The surface that the binder covers on its target, a DUF3016 domain-containing protein from Chromobacterium, is built from strands, loops and helices, with nonpolar patches lying among charged side chains. The binder is a helical minibinder of 65 residues. All structures and binding effects described here come from computation, and none is a laboratory measurement.

Target sequence: MRVISWLCLSLAFCAGARAAENEQVQGQGGRVLHYSSTQVRVEPSAEEMRRYLQVRDLRLEGASAAEALQAGKQALEKMGYGRVDVDPEYGVIRAEKDEVLISQARQVLRGLLKLKFPLPGKPDHQTTELLLTLRPGGQARQLMLRAQIRQTIWDSNGNSRTLLCSDQAYYRQFYDQLAAMLEGRG

Starting binder sequence: MRKLLERLSDRDLAEYYREAEWLVDFAMMPSGGNGASERILKKALKLYDEIQDVFIRRVFRRRRR

Predicted complex (target, then binder):
Amino acid sequence: MRVISWLCLSLAFCAGARAAENEQVQGQGGRVLHYSSTQVRVEPSAEEMRRYLQVRDLRLEGASAAEALQAGKQALEKMGYGRVDVDPEYGVIRAEKDEVLISQARQVLRGLLKLKFPLPGKPDHQTTELLLTLRPGGQARQLMLRAQIRQTIWDSNGNSRTLLCSDQAYYRQFYDQLAAMLEGRG
Amino acid sequence: MRKLLERLSDRDLAEYYREAEWLVDFAMMPSGGNGASERILKKALKLYDEIQDVFIRRVFRRRRR
């Protein structure tokens, strides 16, 4: 626990590093939009972050970590994630799904990007990444699950914008599927 | 920052990951977000993202392949 103080102090030192903002483009000021970075991780707004915090966690009772990891893997595979990696030692699942952008993905992109970080080129494909982490809930059959969904939108020129998903529907769909796997398989 | 994180042991990295999660949670506690609070949140998120990227990459690179 002594290390916590040094991490917090490191953050305070980073508060003075304003020069790094050149890589974090903000679409303000009415200028012509010029993006110098090809791959940008978009910072969520405070409202987007609050929404994410309300939907990211699930308290799970009556399942072991191994059962939850297996159910999570199966849920993601059923949802079309093509690459589902599981690490039982740290209680982590990482999954990726690649999709060619069609009209439905463009609706999401228009809503999320038009305010701050438009792509220079035409959006072309999307990668969705889901990260699931498990924590003990304090009792042998209690778990705290935390999901994080990120969507990377690529244009045809290789530029990208990565967004933290705050849409409740995506998280509930995953957690509903995970719960169905637990009930159907034990 | 990434170079320093990649030199940490797995245990230290996992601990920093947990501390970064706490820091983000702490930065989000005030609801009224003034400029100073927003700056702290942005820094916490950036630090959290870097730690998460290194930790997750290491976990899945060292195992099961």
């Amino acid at each position: 626990m002594r290390v916590i103080s040094w991490l917090c102090l490191s953050l305070a030192f980073c508060a003075g590093a304003r020069a790094a903002e050149n890589e974090q483009v903000q679409g303000q000021g009415g200028r012509v939009l010029h993006y110098s970075s090809t791959q940008v991780r978009v910072e969520p707004s405070a409202e987007e972050m609050r929404r994410y915090l309300q939907v990211r966690d699930l308290r799970l009772e009556g399942a072991s970590a191994a059962e939850a990891l297996q159910a999570g893997k199966q849920a993601l595979e059923k949802m079309g994630y093509g690459r589902v990696d599981v690490d039982p030692e740290y209680g982590v699942i990482r999954a990726e799904k690649d999709e060619v952008l069609i009209s439905q993905a463009r609706q999401v992109l228009r809503g999320l990007l038009k305010l701050k970080f438009p792509l220079p080129g035409k959006p072309d494909h999307q990668t969705t990444e889901l990260l699931l982490t498990l924590r003990p809930g304090g009792q042998a059959r209690q778990l705290m699950l935390r999901a994080q969904i990120r969507q990377t939108i690529w244009d045809s020129n290789g530029n990208s914008r990565t967004l933290l998903c705050s849409d409740q529907a995506y998280y509930r769909q995953f957690y509903d599927q995970l719960a169905a796997m637990l009930e159907g398989r034990g | 920052m990434r170079k320093l994180l990649e030199r940490l042991s797995d245990r230290d990295l996992a601990e920093y990951y947990r501390e970064a999660e706490w820091l983000v949670d702490f930065a989000m506690m005030p609801s009224g977000g003034n400029g100073a609070s927003e700056r702290i949140l942005k820094k916490a998120l950036k630090l959290y993202d870097e730690i998460q990227d290194v930790f997750i990459r290491r976990v899945f690179r060292r195992r099961r392949r």

The starting binder meets the target with its second and third helices. Each round makes one or two swaps in the best design so far and is judged against that design. Swaps always refer to the binder, and target residues are identified as such.

In round 1, where E15D and F60Y are made together, the binder's predicted affinity slips. E15, on the second helix, only grazes target M1 and V3, whereas F60, on the third, lies across target D85, V86, D87, V92, I93 and R94. The variant cannot be placed reliably. A hydroxyl added to so closely packed a ring may be hard to accommodate, but the two swaps cannot be separated, and neither is kept.

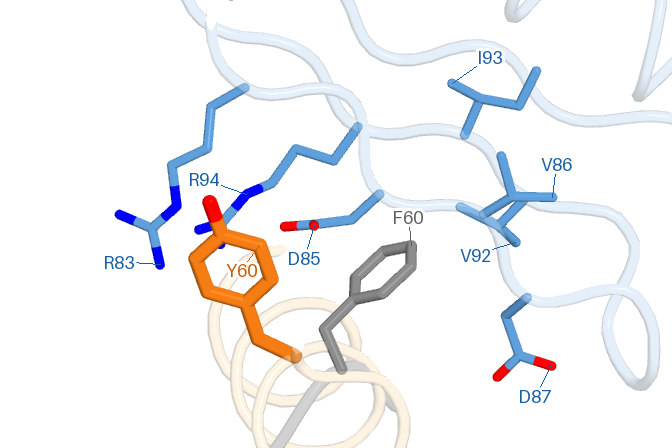
F60Y, overlaid on the earlier pose, near target D85, V86, D87, V92 and R94, with the old side chain gray, the new one orange and target residues blue. These views use one predicted model apiece and draw its polar contacts as dashes; the discussion ignores those that don't recur across predictions.

In round 2, the computed effect of D53V on binding is detrimental. D53, on the third helix, forms a salt bridge with target R41, which valine cannot make. The lost charge pairing may matter in this design, although the variant's position is too uncertain to confirm it. The aspartate stays.

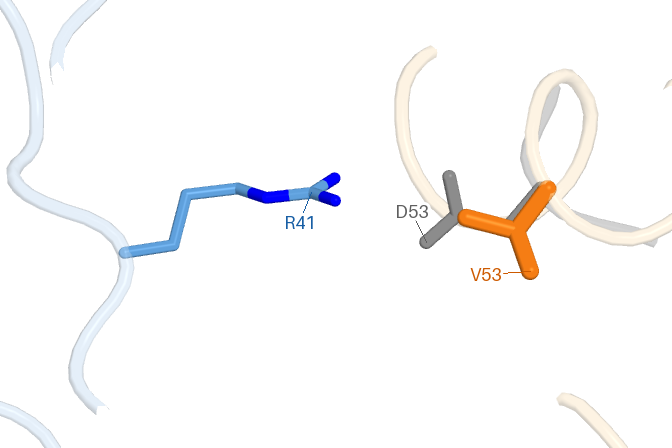
D53V, overlaid on the earlier pose, with target R41.

Round 3 combines Y48F and F55A, and its predicted affinity is classed as compromised. Both sit on the third helix, where Y48 brushes target Q148 and F55 rests against target Y90. One swap removes a hydroxyl and the other a whole ring. No dependable pose emerges to show which matters, and both are dropped.

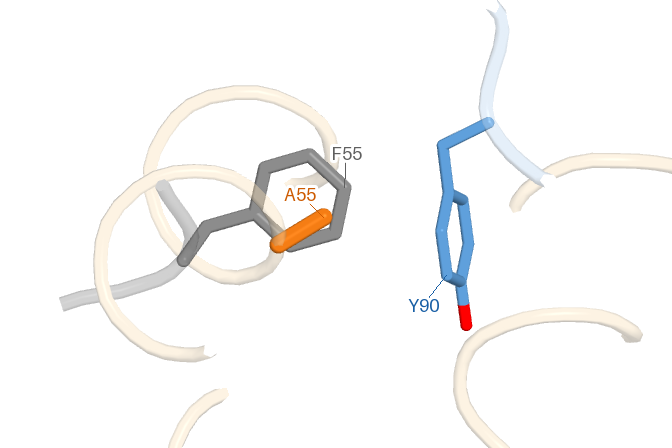
F55A with target Y90.

In round 4, it would seem from the modelling that M28V with L45W leaves affinity for the target far higher. On the second helix, M28 reaches target M49, R50 and L53, while the shorter valine touches only L53. On the third, L45 lies against target P44 and M49, and tryptophan keeps both while adding target Y52 and L164.

The binder also shifts. Its E38 meets target A46, its L41 meets target M49 and its Y48 hydrogen bonds to target Q148, while its D53 gives up the salt bridge to target R41. The broad indole plausibly fills a nonpolar patch that leucine only partly covers, but the gain belongs to the pair of swaps. Both are carried forward in what is now the best design so far.

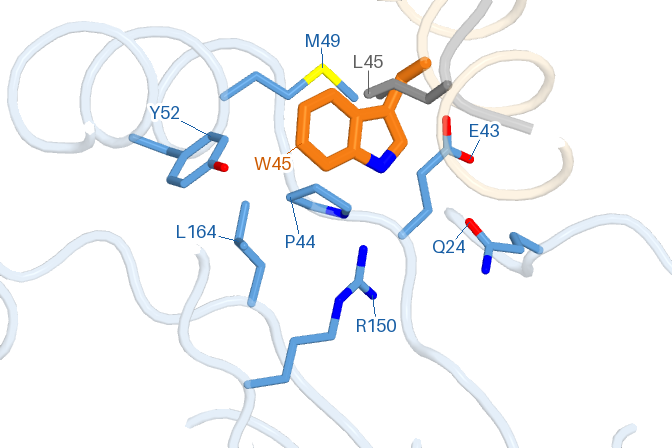
L45W with target P44, M49, Y52 and L164.

In round 5, the E38F form of the binder is predicted to grip the target less tightly. Glutamate and phenylalanine at this third-helix position both lean on target A46, so the ring finds no additional partner, and the pose moves. The contacts offer no clear cause, and E38 remains.

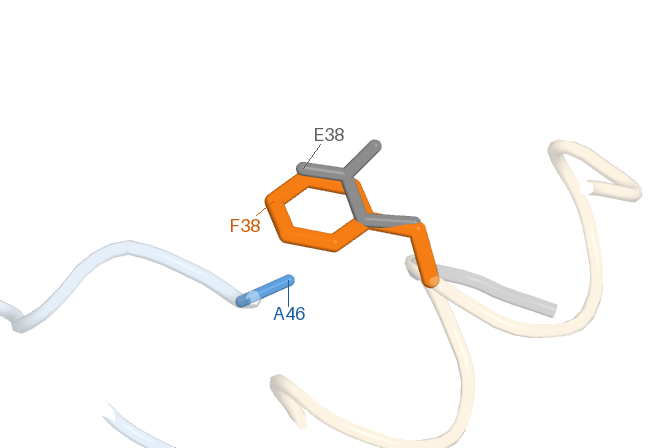
E38F with target A46.

In round 6, where F55S is made, modelled affinity falls. The small, polar serine has no lasting contact with the target, where phenylalanine lies against target Y90. As the binder shifts, its A14 also leaves target Y90, its Y48 loses the hydrogen bond to target Q148 and its F60 loses target V86. New contacts, from binder L4 to target F13 and from binder R63 to the backbone of target V86, apparently do not compensate. The ring seems to steady the wider interface and is retained.

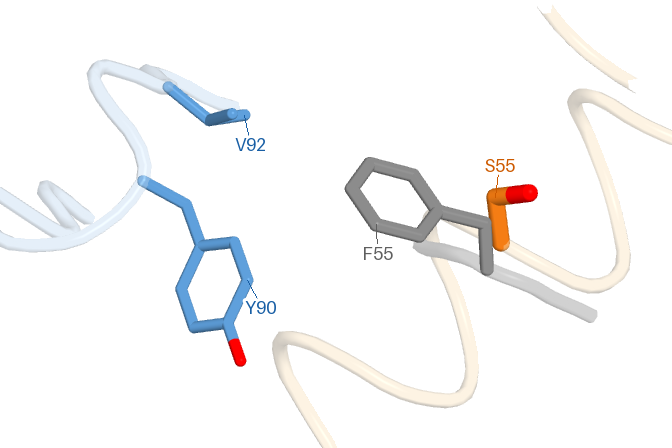
F55S with target Y90 and V92.

In round 7, the predicted effect of F55M on binding is strongly detrimental. The binder adopts a different pose altogether, with methionine against target L113 and F117 instead of Y90. Methionine is nonpolar but flexible and lacks a flat face. Together with the serine result, this suggests that position 55 needs aromatic shape as well as hydrophobicity, and the swap is discarded.

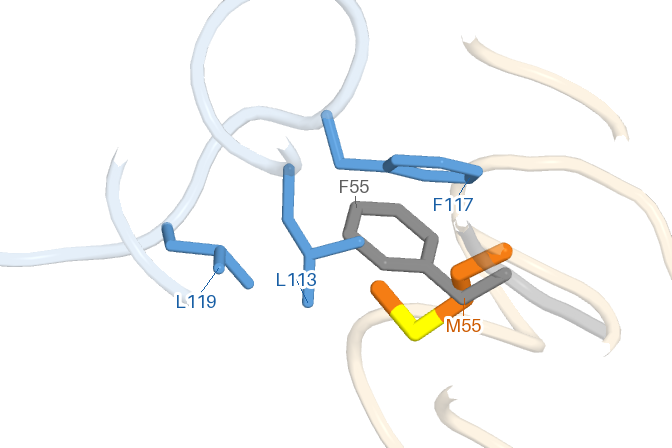
F55M, with the old binder overlaid on the variant's pose, near target L113, F117 and L119.

Round 8 tests W22F, for which the computed affinity class is compromised. Neither ring at this second-helix position keeps a steady hold on the target in this comparison, yet the pose shifts. Direct contacts do not account for the loss. W22 is left in place.

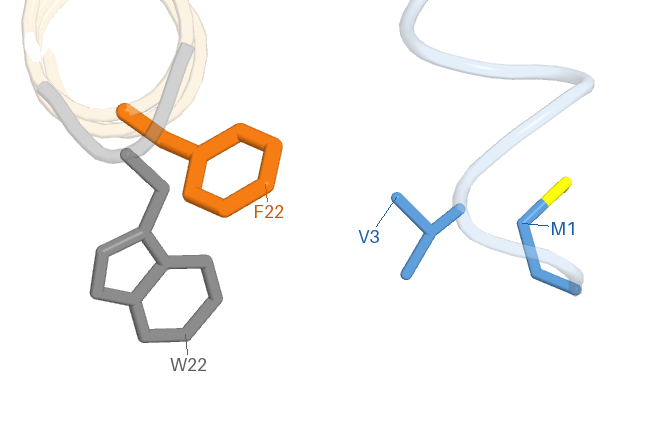
W22F with target M1 and V3.

In round 9, E19D with Y48N appears to leave predicted affinity much lower. On the second helix, E19 has no consistent partner, and the aspartate touches target L9. On the third, the hydrogen bond from Y48 to target Q148 disappears, perhaps because asparagine is too short to reach. The shifted binder brings its Y16, R18 and W22 against target L9, R135 and W6, respectively, so new contacts alone do not make a better design. Neither swap can be singled out, and neither is kept.

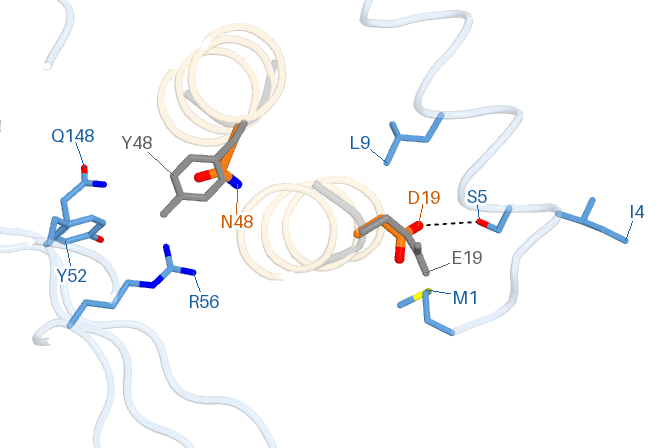
E19D and Y48N with target S5, L9, Y52 and Q148.

In round 10, the form carrying W22Y and I56D is expected to grip the target far less tightly. W22 has no steady partner, but I56, on the third helix, sits against target L131. The variant yields no trustworthy pose. Placing a carboxylate against leucine is likely to be costly, since the charge sheds water without gaining a partner, though W22Y may also contribute. Both are set aside.

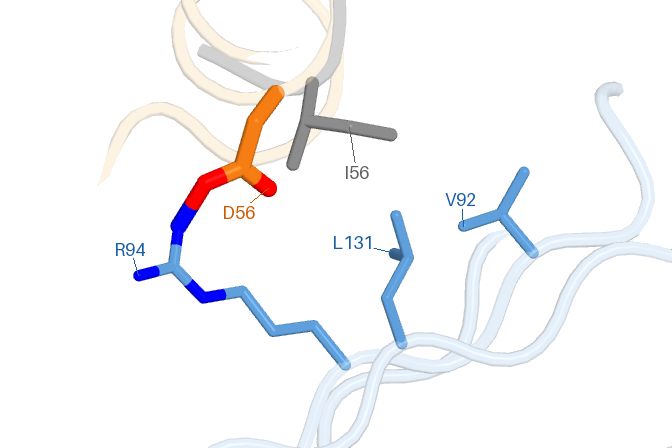
I56D with target V92, R94 and L131.

In round 11, where Y17K and K43L are made, computed affinity declines. Y17, on the second helix, lightly touches target L131, T133 and R135, and lysine keeps only the faint contact with T133. Position 43, on the third helix, meets target F13 as either lysine or leucine. The pose moves, and binder D53 regains its salt bridge with target R41. A positive charge near target R135 could be unwelcome, but the cause is unresolved, and the pair is not adopted.

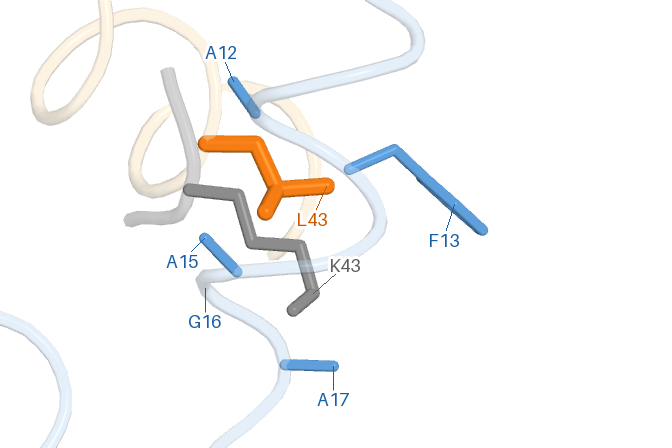
K43L with target A12, F13 and A15.

In round 12, the modelled effect of D10V on binding is favorable. Aspartate at this second-helix position scarcely reaches target Y90, whereas valine settles against it. A small nonpolar side chain probably suits the tyrosine ring better than a carboxylate does, and it joins binder A14 and F55 around the same residue. The swap is carried forward into the new best design so far.

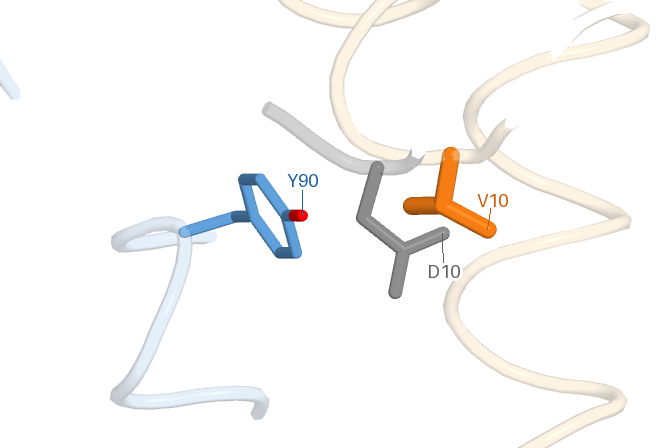
D10V with target Y90.

Round 13 makes R11D, and the predicted affinity class is essentially unaltered. R11, on the second helix, only skims target Y90, while aspartate forms a hydrogen bond to it. An exposed hydrogen bond may merely replace one to water, which would explain the lack of clear benefit. R11 stays.

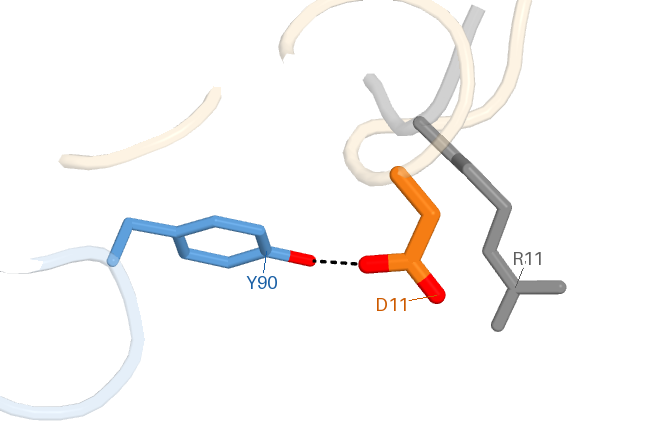
R11D with target Y90.

In round 14, the calculations suggest that I56V with F60E leaves affinity far lower. I56 contacts target V92 and L131, and F60 covers target D85, V86, D87, V92 and R94. The variant has no reliable placement. It trims one nonpolar side chain and puts a negative charge where a ring lay beside two target aspartates, but this round alone cannot apportion the loss. Both swaps are dropped.

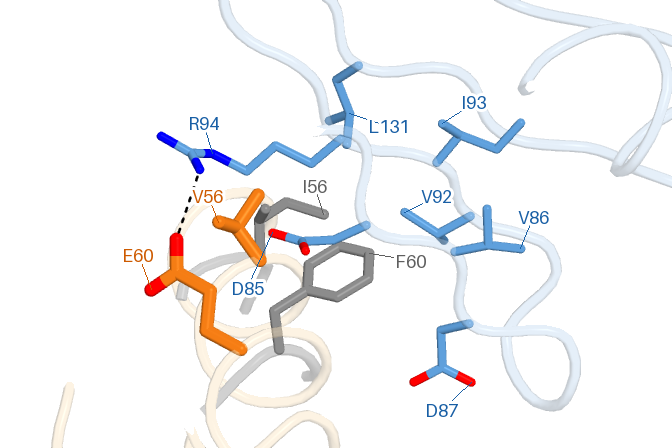
F60E and I56V with target D85, D87, V92, R94 and L131.

In round 15, the form with R11D and D49E is predicted to grip the target about as tightly. D11 again hydrogen bonds to target Y90 and now also lies against it. On the third helix, D49 bridges target R41 and R150, while the longer glutamate pairs only with R41. Elsewhere, binder Q52 gains a hydrogen bond to target Q148, binder D53 pairs with target R41 and binder E38 leaves target A46. These changes may roughly cancel, and the best design so far is unchanged.

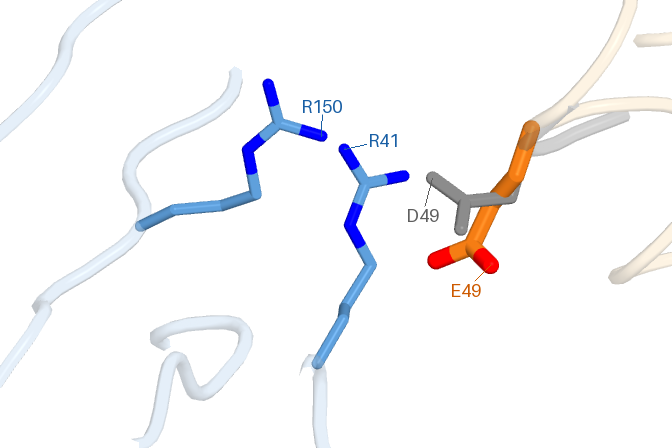
D49E with target R41 and R150.

In round 16, where Y17F and I56V are made, modelled affinity is largely preserved. Position 17 stays marginal, with tyrosine grazing target L131 and T133 and phenylalanine grazing T133 and R135. Valine at 56 keeps target L131 but loses V92, while binder F60 gains target I93 and binder Q52 hydrogen bonds to target Q148. A smaller nonpolar residue thus seems tolerable at 56, at least in this pairing, but neither swap is taken forward.

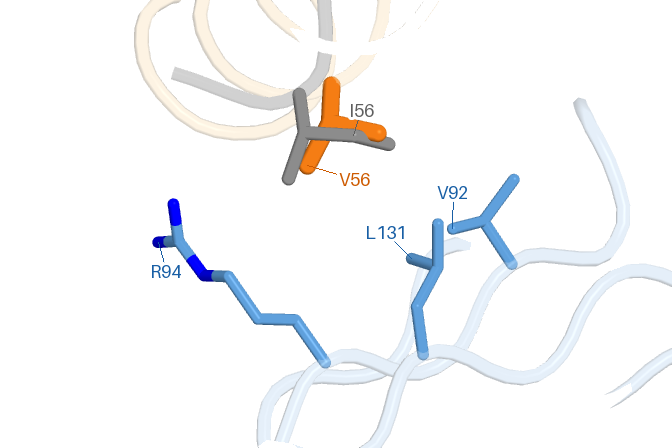
I56V with target V92, R94 and L131.

In round 17, the computed effect of A14Q with F60E is strongly detrimental. A14, on the second helix, fits against target Y90, whereas glutamine hydrogen bonds to the backbone of target E89. E60 trades the ring's broad packing for a salt bridge with target R94. In the shifted pose, binder I56 leaves target L131, although binder V10, Q52 and D53 gain contacts with target E89, Q148 and R41, respectively. The polar gains appear not to repay the lost packing, and the pair is discarded.

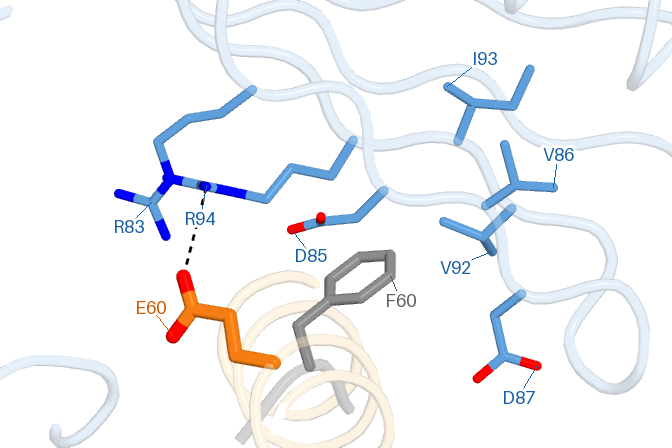
F60E with target D85, V86, D87, V92 and R94.

Round 18 makes F60E alone, and predicted affinity is classed as severely compromised. The variant cannot be positioned with confidence. This swap is therefore sufficient for a large loss, and it could account for rounds 14 and 17. Glutamate presumably both uncovers target V86 and V92 and is repelled by target D85 and D87. F60 is retained.

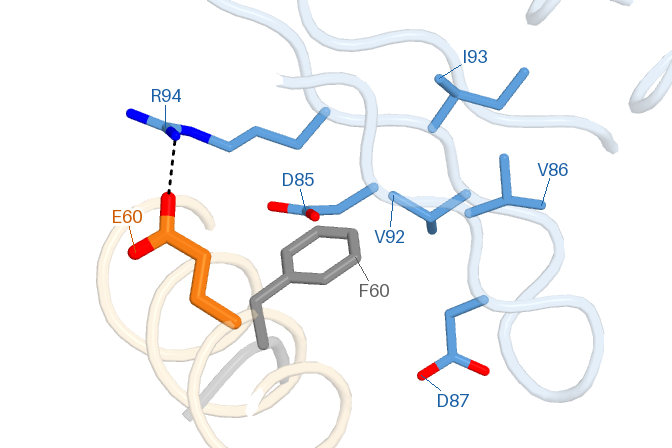
F60E with target D85, V86, D87, V92, I93 and R94.

The best design overall comes from round 12 and carries D10V, M28V and L45W. It is predicted to bind far better than the starting design, and its interface is modelled with confidence.

Final binder sequence: MRKLLERLSVRDLAEYYREAEWLVDFAVMPSGGNGASERILKKAWKLYDEIQDVFIRRVFRRRRR

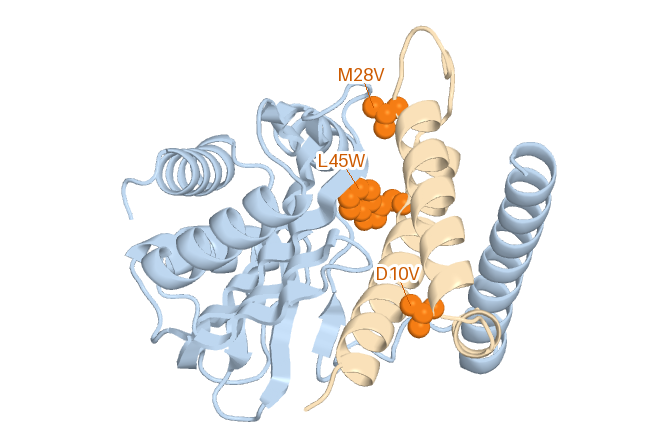
The final complex, with the target pale blue, the binder pale orange and the side chains that differ from the start shown as orange spheres.

The predictions favor a binder that covers this target's nonpolar patches with well-fitted side chains. Binder position 60 calls for phenylalanine over target V86 and V92, and position 55 for an aromatic ring against target Y90, supported by small nonpolar residues at 10 and 14. Tryptophan at 45, against target P44, M49, Y52 and L164, is favored together with valine at 28 against target L53. Position 56 appears to need a branched nonpolar residue against target L131.

Around these anchors, the favored model pairs binder E21 with target R135 and R146, binder D25 with target R56 and binder D49 with target R41 and R150. Binder R62 and R63 pair with target D87, and binder Y48 hydrogen bonds to target Q148. Most of these polar contacts are not tested individually, while positions 11 and 49 seem to allow some variation. The predictions argue against a negative charge at 60 and probably at 56, against removing the ring at 55, and against replacing W22, E38 or D53 with the residues tried. Above all, they disfavor giving up broad packing for an extra salt bridge or hydrogen bond.